The target was SwrAA, a swarming motility protein from Bacillus, and the binder was a 90-residue minibinder. No binding measurements entered this account; every structure and every effect was a computed prediction.

Target sequence: MSKRASALRKERFEDLFHQFKAVDQESNLSNTKIFIGIQQFCLYIANYTSIKEISSIDEQTVEEFFSYLIKEQKRLGVNLTDIKRTILAIQDFTNISSMNYLFDFSLNNTSLWTNLQSSSRF

Starting binder sequence: SEEEEELEEEEEEEEKEEILELIKRLMRQYKSNKKVVKILQKLLKEAKSIGSLKEINKLVKDVFEKNREEFFEAMMAAPEEEEEEEEEEQ

Co-folded model of the target and the binder:
């Protein structure tokens, strides 16, 4: 990985996270768990997309990020509750419509539903 | 009511414990980055001594903002940390 490519990703990450801070009128980023989740999202965007602005984030982007978090749960150190919290926070920041269909769409993914129900024991 | 006050206090203690666990998980996630692990170890120790959820949230945010470069570099390096050779790719 070249220093130039790393510097560009860093710039995209910082710029996007700044945009989230600029629209955070309800101080959601004062909650540690939301703060960390949004940083993970900004890193995902900087690493895997060409998106540069919050206004360009659409439902497909969020669906792909959700799938990425599920797949990379262990490596990223996130649990299912963290994932849901982060997705809902992104919805609040981006004015994307309700993401309930995302979790209903995940009914075809039986392992996700089983894991969500199991984690309530914690 | 008094029951509502006790429930709120219990919820804050649960939230504090969740934040402490999150910090511990981040230490494992970034275990190959000694500088970030030391930052997180200090953060964990300081957060354990604070009873106020608002103060813990502020502490964590301040530490992440103060050390943004270090955390960014750790996050950039992490995507490929799985043990290399196993994989079906090979």
């Amino acid at each position: 990985m070249s220093k130039r490519a790393s510097a560009l990703r860093k710039e995209r990450f910082e710029d996007l996270f700044h945009q989230f801070k600029a629209v955070d009128q309800e101080s959601n980023l004062s909650n540690t768990k939301i703060f960390i989740g949004i940083q993970q999202f900004c890193l995902y965007i900087a690493n895997y997309t060409s998106i540069k602005e919050i206004s360009s984030i659409d439902e497909q982007t969020v669906e792909e990020f959700f799938s990425y978090l599920i797949k990379e749960q262990k490596r990223l150190g996130v649990n299912l509750t963290d994932i849901k919290r982060t997705i809902l926070a992104i919805q609040d920041f981006t004015n994307i419509s309700s993401m309930n269909y995302l979790f209903d769409f995940s009914l075809n993914n039986t392992s996700l539903w089983t894991n969500l129900q199991s984690s309530s024991r914690f | 009511s008094e029951e509502e006050e006790e429930l709120e206090e219990e919820e804050e203690e649960e939230e504090k414990e969740e934040i402490l666990e999150l910090i511990k998980r981040l230490m494992r996630q970034y275990k190959s980055n000694k500088k970030v692990v030391k930052i997180l170890q200090k953060l964990l120790k300081e957060a354990k001594s604070i009873g106020s959820l608002k103060e813990i949230n502020k502490l964590v945010k301040d530490v992440f903002e103060k050390n943004r470069e270090e955390f960014f570099e750790a996050m950039m390096a992490a995507p490929e940390e799985e043990e290399e050779e196993e994989e079906e790719e090979q």

The site was largely helical, with the target's hydrophobic F13, F35, I36 and L43 flanked by charged residues. From the starting binder, helix 1 laid L22 against the target's K33 and I36, helix 3 put F64 on F35 and I36, and helix 4 brought F72 to F13. Salt bridges ran along the edges. Each candidate was built on, and compared with, the best design up to that point, the working design.

The first candidate, L26->Y in helix 1, was predicted to be detrimental to binding. The leucine had only grazed the target's I36, and with tyrosine the complex could not be modelled with confidence. The larger ring may have lacked room, but no contacts were available to check that. Leucine stayed.

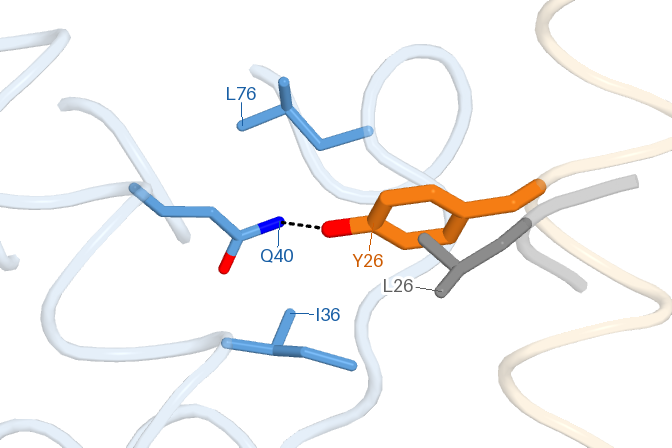
Binder mutation L26->Y near the target's I36, Q40 and L76, with the old side chain gray, the new one orange and target residues blue. Here and below, any dashes link polar atoms that lie close in one sampled model; a bond that most other predictions lack is treated as absent in the text.

Together, I19->F and M76->L were expected to make the binder stick far less tightly. I19 in helix 1 had rested on the target's T32, and M76 in helix 4 on its M1, R9 and L43. No reliable bound arrangement emerged, so neither the added bulk nor the new branching could be singled out. Both were dropped.

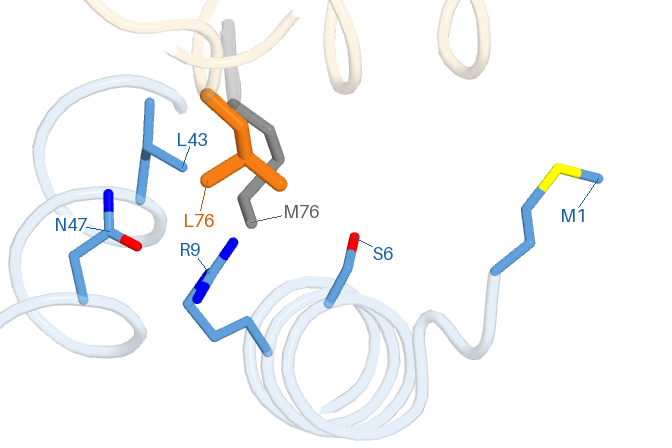
Binder mutation M76->L, with the target's M1, S6, R9, L43 and N47.

Introduced into helix 4, P79->M was a predicted improvement. Proline had scarcely reached the target's R75, whereas methionine settled against its L43, N47, Y48 and Y68. A long, flexible, nonpolar side chain probably suited this partly aromatic patch, and removing proline may also have helped the helix. Although a few contacts shifted elsewhere, this became the working design.

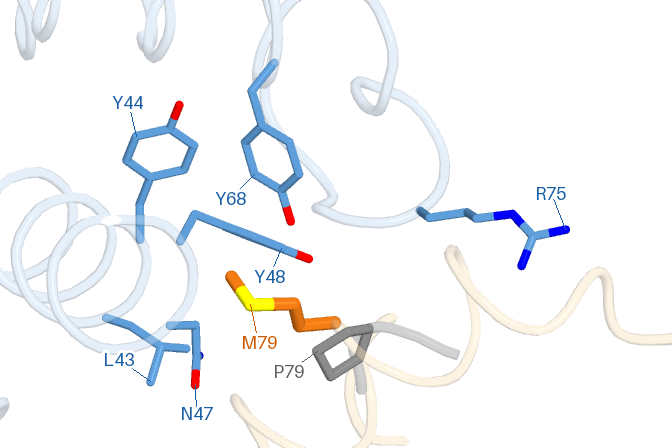
Binder mutation P79->M, with the target's L43, Y44, N47, Y48, Y68 and R75.

After I19->L and E82->D, the binder was predicted to bind more loosely. Leucine met the target's T32 as isoleucine had. In the binder's tail, E82 had leaned on the target's R75 and E72, despite sharing the latter's charge, and the shorter aspartate held no lasting contact. Lost reach was one possible cause and altered shape at 19 another. Neither mutation was kept.

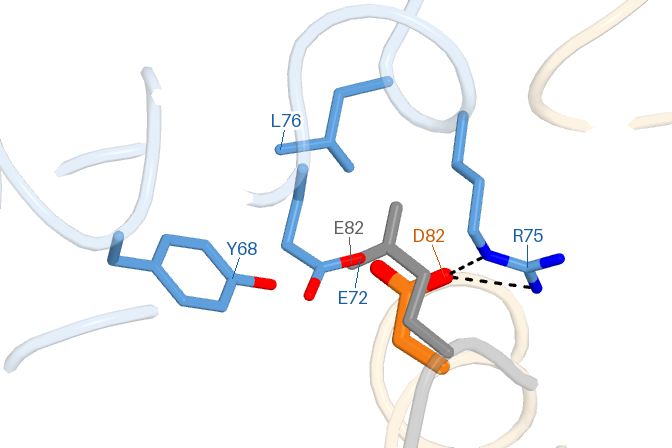
Binder mutation E82->D, with the target's Y68, E72, R75 and L76.

The modelled interface after M76->Q was plausibly more stable. Methionine had lain against the target's L43 and N47; glutamine, of similar length, hydrogen-bonded to N47. Offering that amide a polar partner apparently outweighed the lost packing and the loss of a salt bridge between the binder's E65 and the target's K21. Q76 was carried forward.

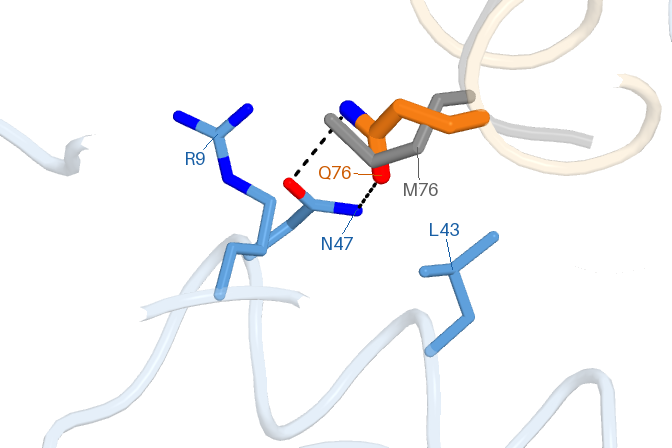
Binder mutation M76->Q, with the target's R9, L43 and N47.

The candidate with F72->M and M75->I, both in helix 4, was computed to be a far worse binder than the working design. Methionine at 72 kept the target's K10 and F13 but exchanged L43 for E14, while isoleucine at 75 touched L43 in place of F13. The binder's K61 also left the target's F35, and its M79 left Y48. The target's F13 may have needed an aromatic neighbour, the methionine at 75, or both. The pair was discarded.

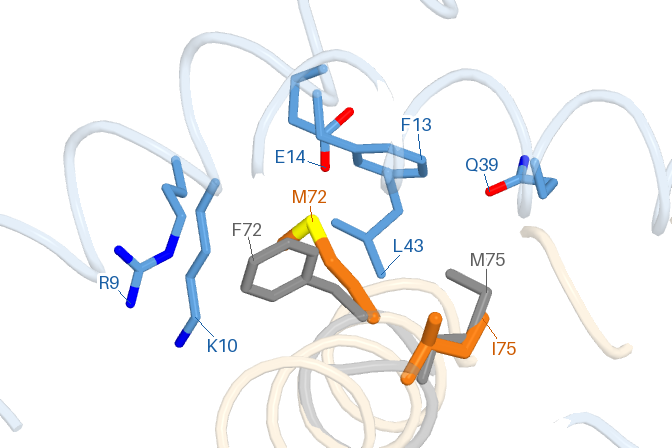
Binder mutations F72->M and M75->I, with the target's R9, K10, F13, E14, Q39 and L43.

For predicted binding, E18->D in helix 1 was neutral. Aspartate preserved the salt bridge to the target's K33 and also nestled against it, suggesting that a flexible lysine could meet an acid of either length. The working design retained glutamate.

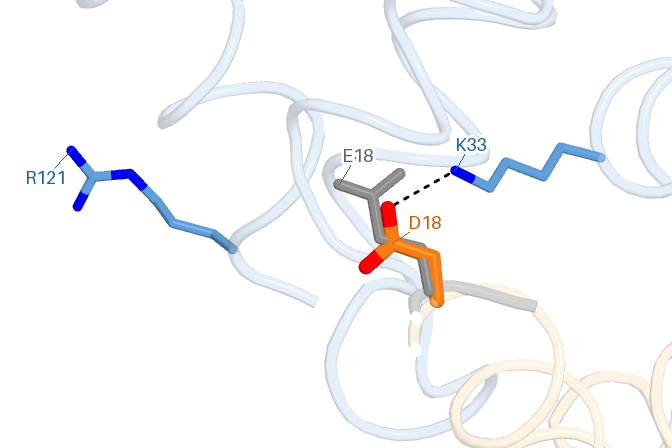
Binder mutation E18->D, with the target's K33 and R121.

Combining N57->Q with E82->M was expected to make the binder stick more tightly. In helix 3, glutamine kept asparagine's hydrogen bond to the backbone of the target's T32, but gave up the bond to its side chain and the contact with S30. Methionine at 82 spread across the target's Y68, K71, E72 and R75, where glutamate had touched only R75. That broader packing offered an explanation, though neither mutation was tested alone. Both entered the working design.

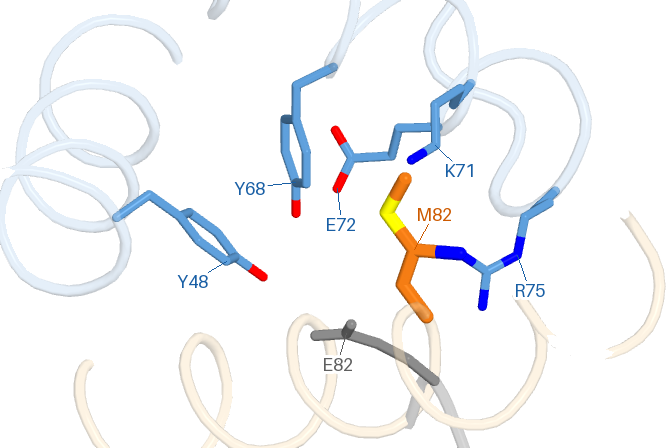
Binder mutation E82->M, with the target's Y48, Y68, K71, E72 and R75.

In the tail, E85->D was a neutral change for modelled binding. Either acid formed a salt bridge with the target's R75. The binder's E81 now paired with that arginine too, and its E83 reached the target's Y48, to no evident benefit. The mutation was not adopted.

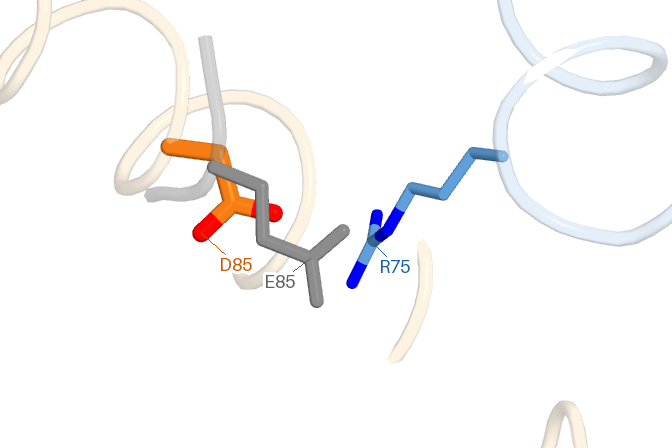
Binder mutation E85->D, with the target's R75.

After E86->S, the binder was predicted to bind about as before. A salt bridge to the target's K71 became a hydrogen bond, with some reshuffling of nearby packing. Charge pairs on a loop are often exposed to water and worth little, which may have been the case here. E86 remained.

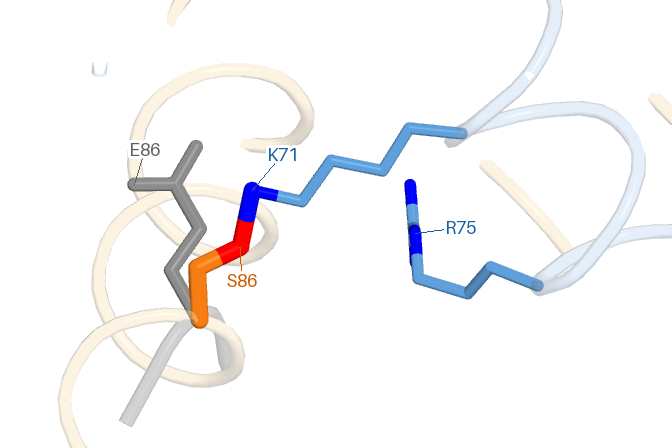
Binder mutation E86->S, with the target's K71 and R75.

With F72->Y and M79->K, the modelled interface was plausibly as stable as before. Tyrosine held the target's K10, F13 and L43 but not R9. Lysine kept the target's N47 and Y48 while losing L43 and Y68, and the binder's Q76 moved onto L43. Lysine's long hydrocarbon stem may have partly stood in for methionine, or the two mutations may have offset each other. The working design was unchanged.

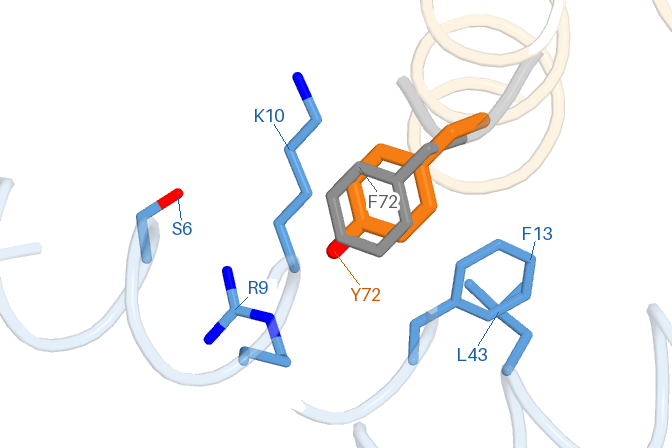
Binder mutation F72->Y, with the target's S6, R9, K10, F13 and L43.

The M79->I variant was computed to be a worse binder than the working design. Isoleucine still met the target's L43, N47 and Y48 but fell short of Y68. Since the lysine candidate had also lost Y68, that loss was probably not the whole story; a short, beta-branched side chain may have fitted both the patch and the helix less well. Methionine stayed.

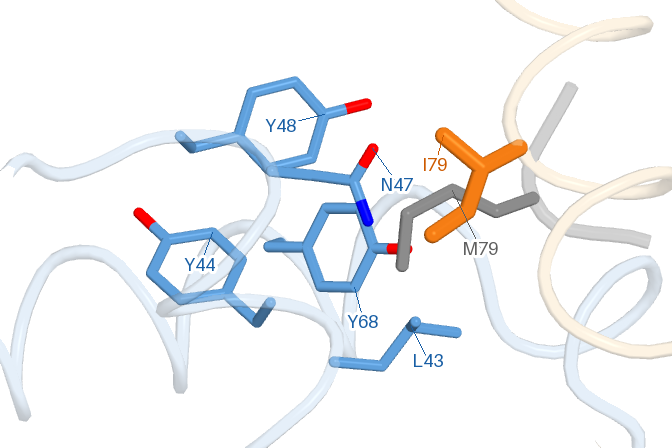
Binder mutation M79->I, with the target's L43, Y44, N47, Y48 and Y68.

For binding, E65->Y with E89->D was predicted to be neutral. At 65 in helix 3, a salt bridge to the target's K21 gave way to aromatic packing on its F17 and F35, perhaps an even trade. Neither acid at 89, near the binder's end, engaged the target consistently. The pair was set aside.

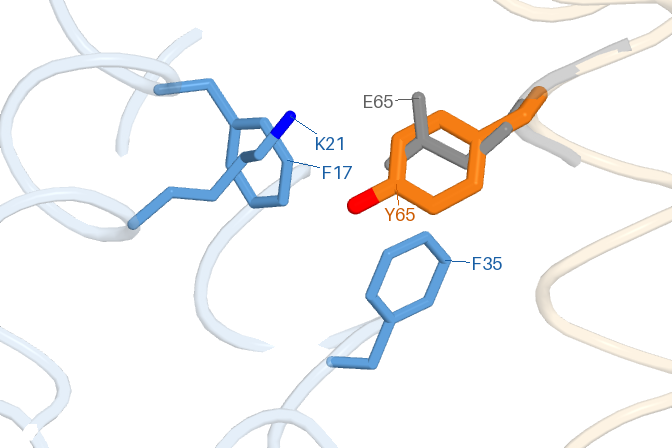
Binder mutation E65->Y, with the target's F17, K21 and F35.

Pairing Q29->S with F72->Y was expected to tighten the binder's hold. In helix 1, glutamine had only brushed the target's E72 and L76; serine sat against L76 and hydrogen-bonded to the backbone of R75. Tyrosine again covered the target's K10, F13 and L43 without R9. Elsewhere, the binder's R25, E65 and M75 picked up the target's N79, F35 and Q39 respectively, while its M79 left N47 and Y48. The small serine may have allowed closer seating, but the gain belonged to the pair, and both were carried forward.

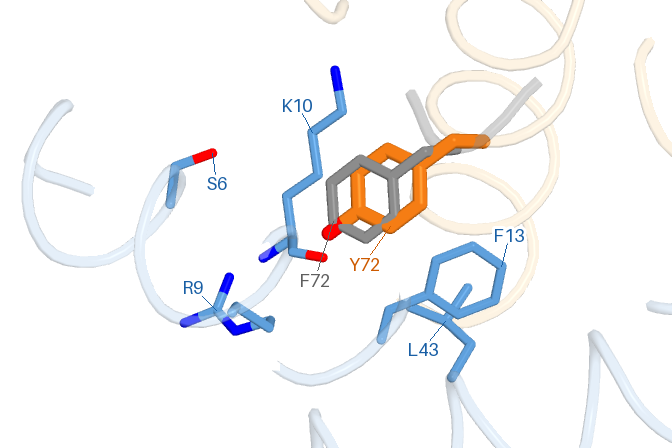
Binder mutation F72->Y, with the target's S6, R9, K10, F13 and L43.

Introduced together, K61->I and M82->A left predicted binding about the same. Isoleucine in helix 3 added the target's S30 and T32 to the F35 contact that lysine had made. M82 by now had no persistent partner on the target, and alanine found none, so there seemed little to lose there. Neither was kept.

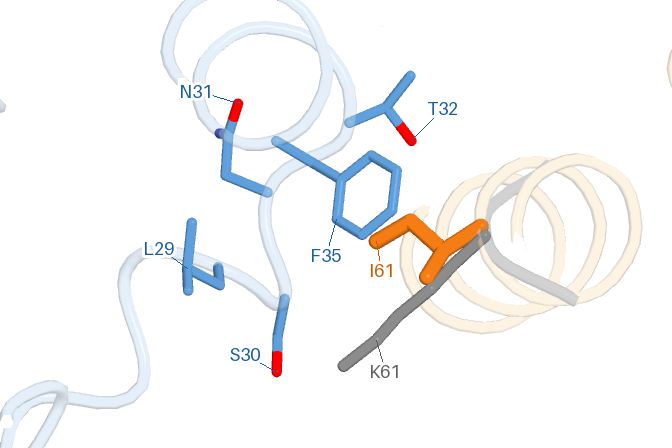
Binder mutation K61->I, with the target's L29, S30, N31, T32 and F35.

After K61->I alone, the binder was again predicted to bind as before. Isoleucine made the same contacts with the target's S30, T32 and F35, and the contacts did not explain why wider packing brought no gain. The result also implied that trimming the binder's M82 had cost little. K61 stayed.

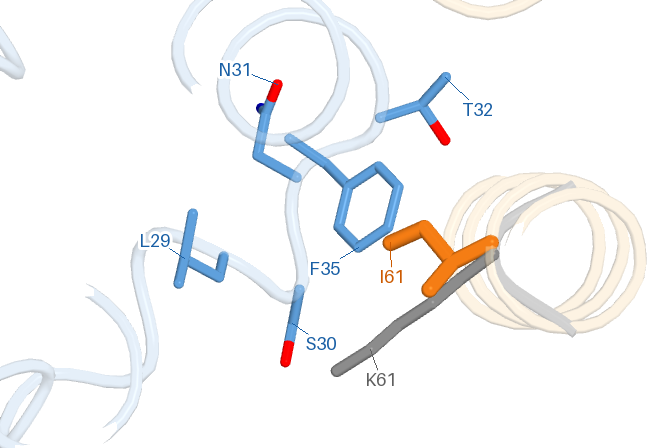
Binder mutation K61->I, with the target's L29, S30, N31, T32 and F35.

The modelled interface after Q76->V and M79->L was plausibly far less stable. Valine could not supply glutamine's hydrogen bond to the target's N47 and hardly reached L43. Leucine kept the target's L43 and Y68 and made a backbone hydrogen bond to R75, but lost Y44 and L76. Both replacements were shorter and branched early, which may have left this surface poorly covered, though their shares could not be separated. Both were rejected.

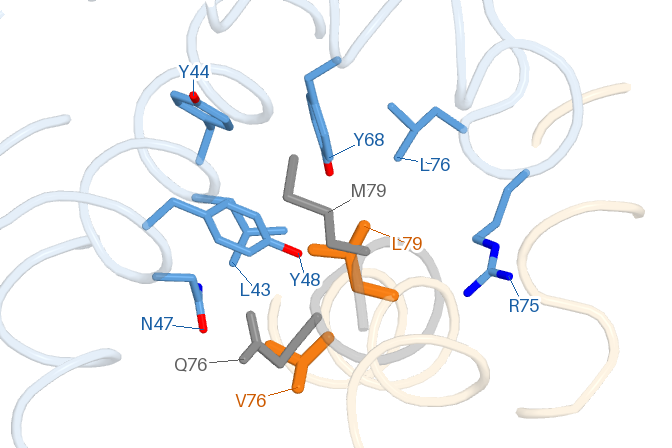
Binder mutations Q76->V and M79->L, with the target's L43, Y44, N47, Y48, Y68, R75 and L76.

The best design overall therefore carried Q29->S, N57->Q, F72->Y, M76->Q, M79->M's methionine in place of the starting proline, and E82->M. It was predicted to bind far better than the starting binder, with a confidently modelled interface.

Final binder sequence: SEEEEELEEEEEEEEKEEILELIKRLMRSYKSNKKVVKILQKLLKEAKSIGSLKEIQKLVKDVFEKNREEFYEAMQAAMEEMEEEEEEEQ

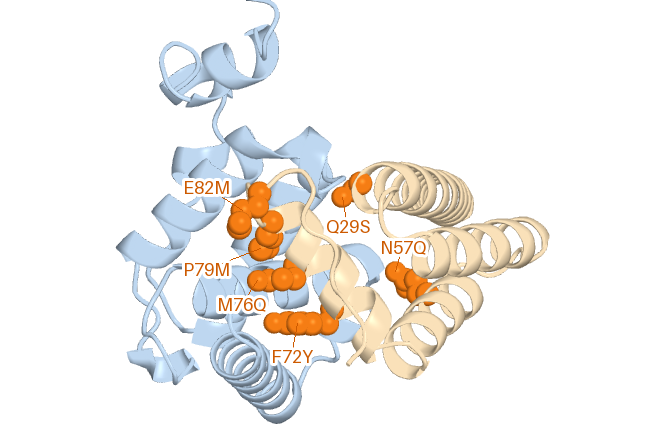
The final complex, with the target pale blue, the binder pale orange and side chains that differ from the start as orange spheres.

What the predictions favored most clearly lay on the binder's helix 4: a long, unbranched methionine at 79 for the target's L43 and nearby tyrosines, and glutamine at 76 to hydrogen-bond with N47. The better designs also kept an aromatic ring at 72 and methionine at 75 against the target's F13. Serine at 29 and glutamine at 57, each bonded to the target's backbone, arrived in favorable pairs. The binder's L22, V60 and F64 on the target's T32, F35 and I36, and its R25, R68 and E69 opposite the target's D82, E14 and K10, persisted but were never varied.

Either acid served at binder position 18, and the changes tried at 61, 65, 85, 86 and 89 made little predicted difference. The predictions argued against tyrosine at 26 and isoleucine or proline at 79. With less certainty, because these came in pairs, they also disfavored replacing I19, shortening 82 to aspartate, removing the ring at 72, and putting leucine, isoleucine or valine at 75, 76 or 79 as tried here.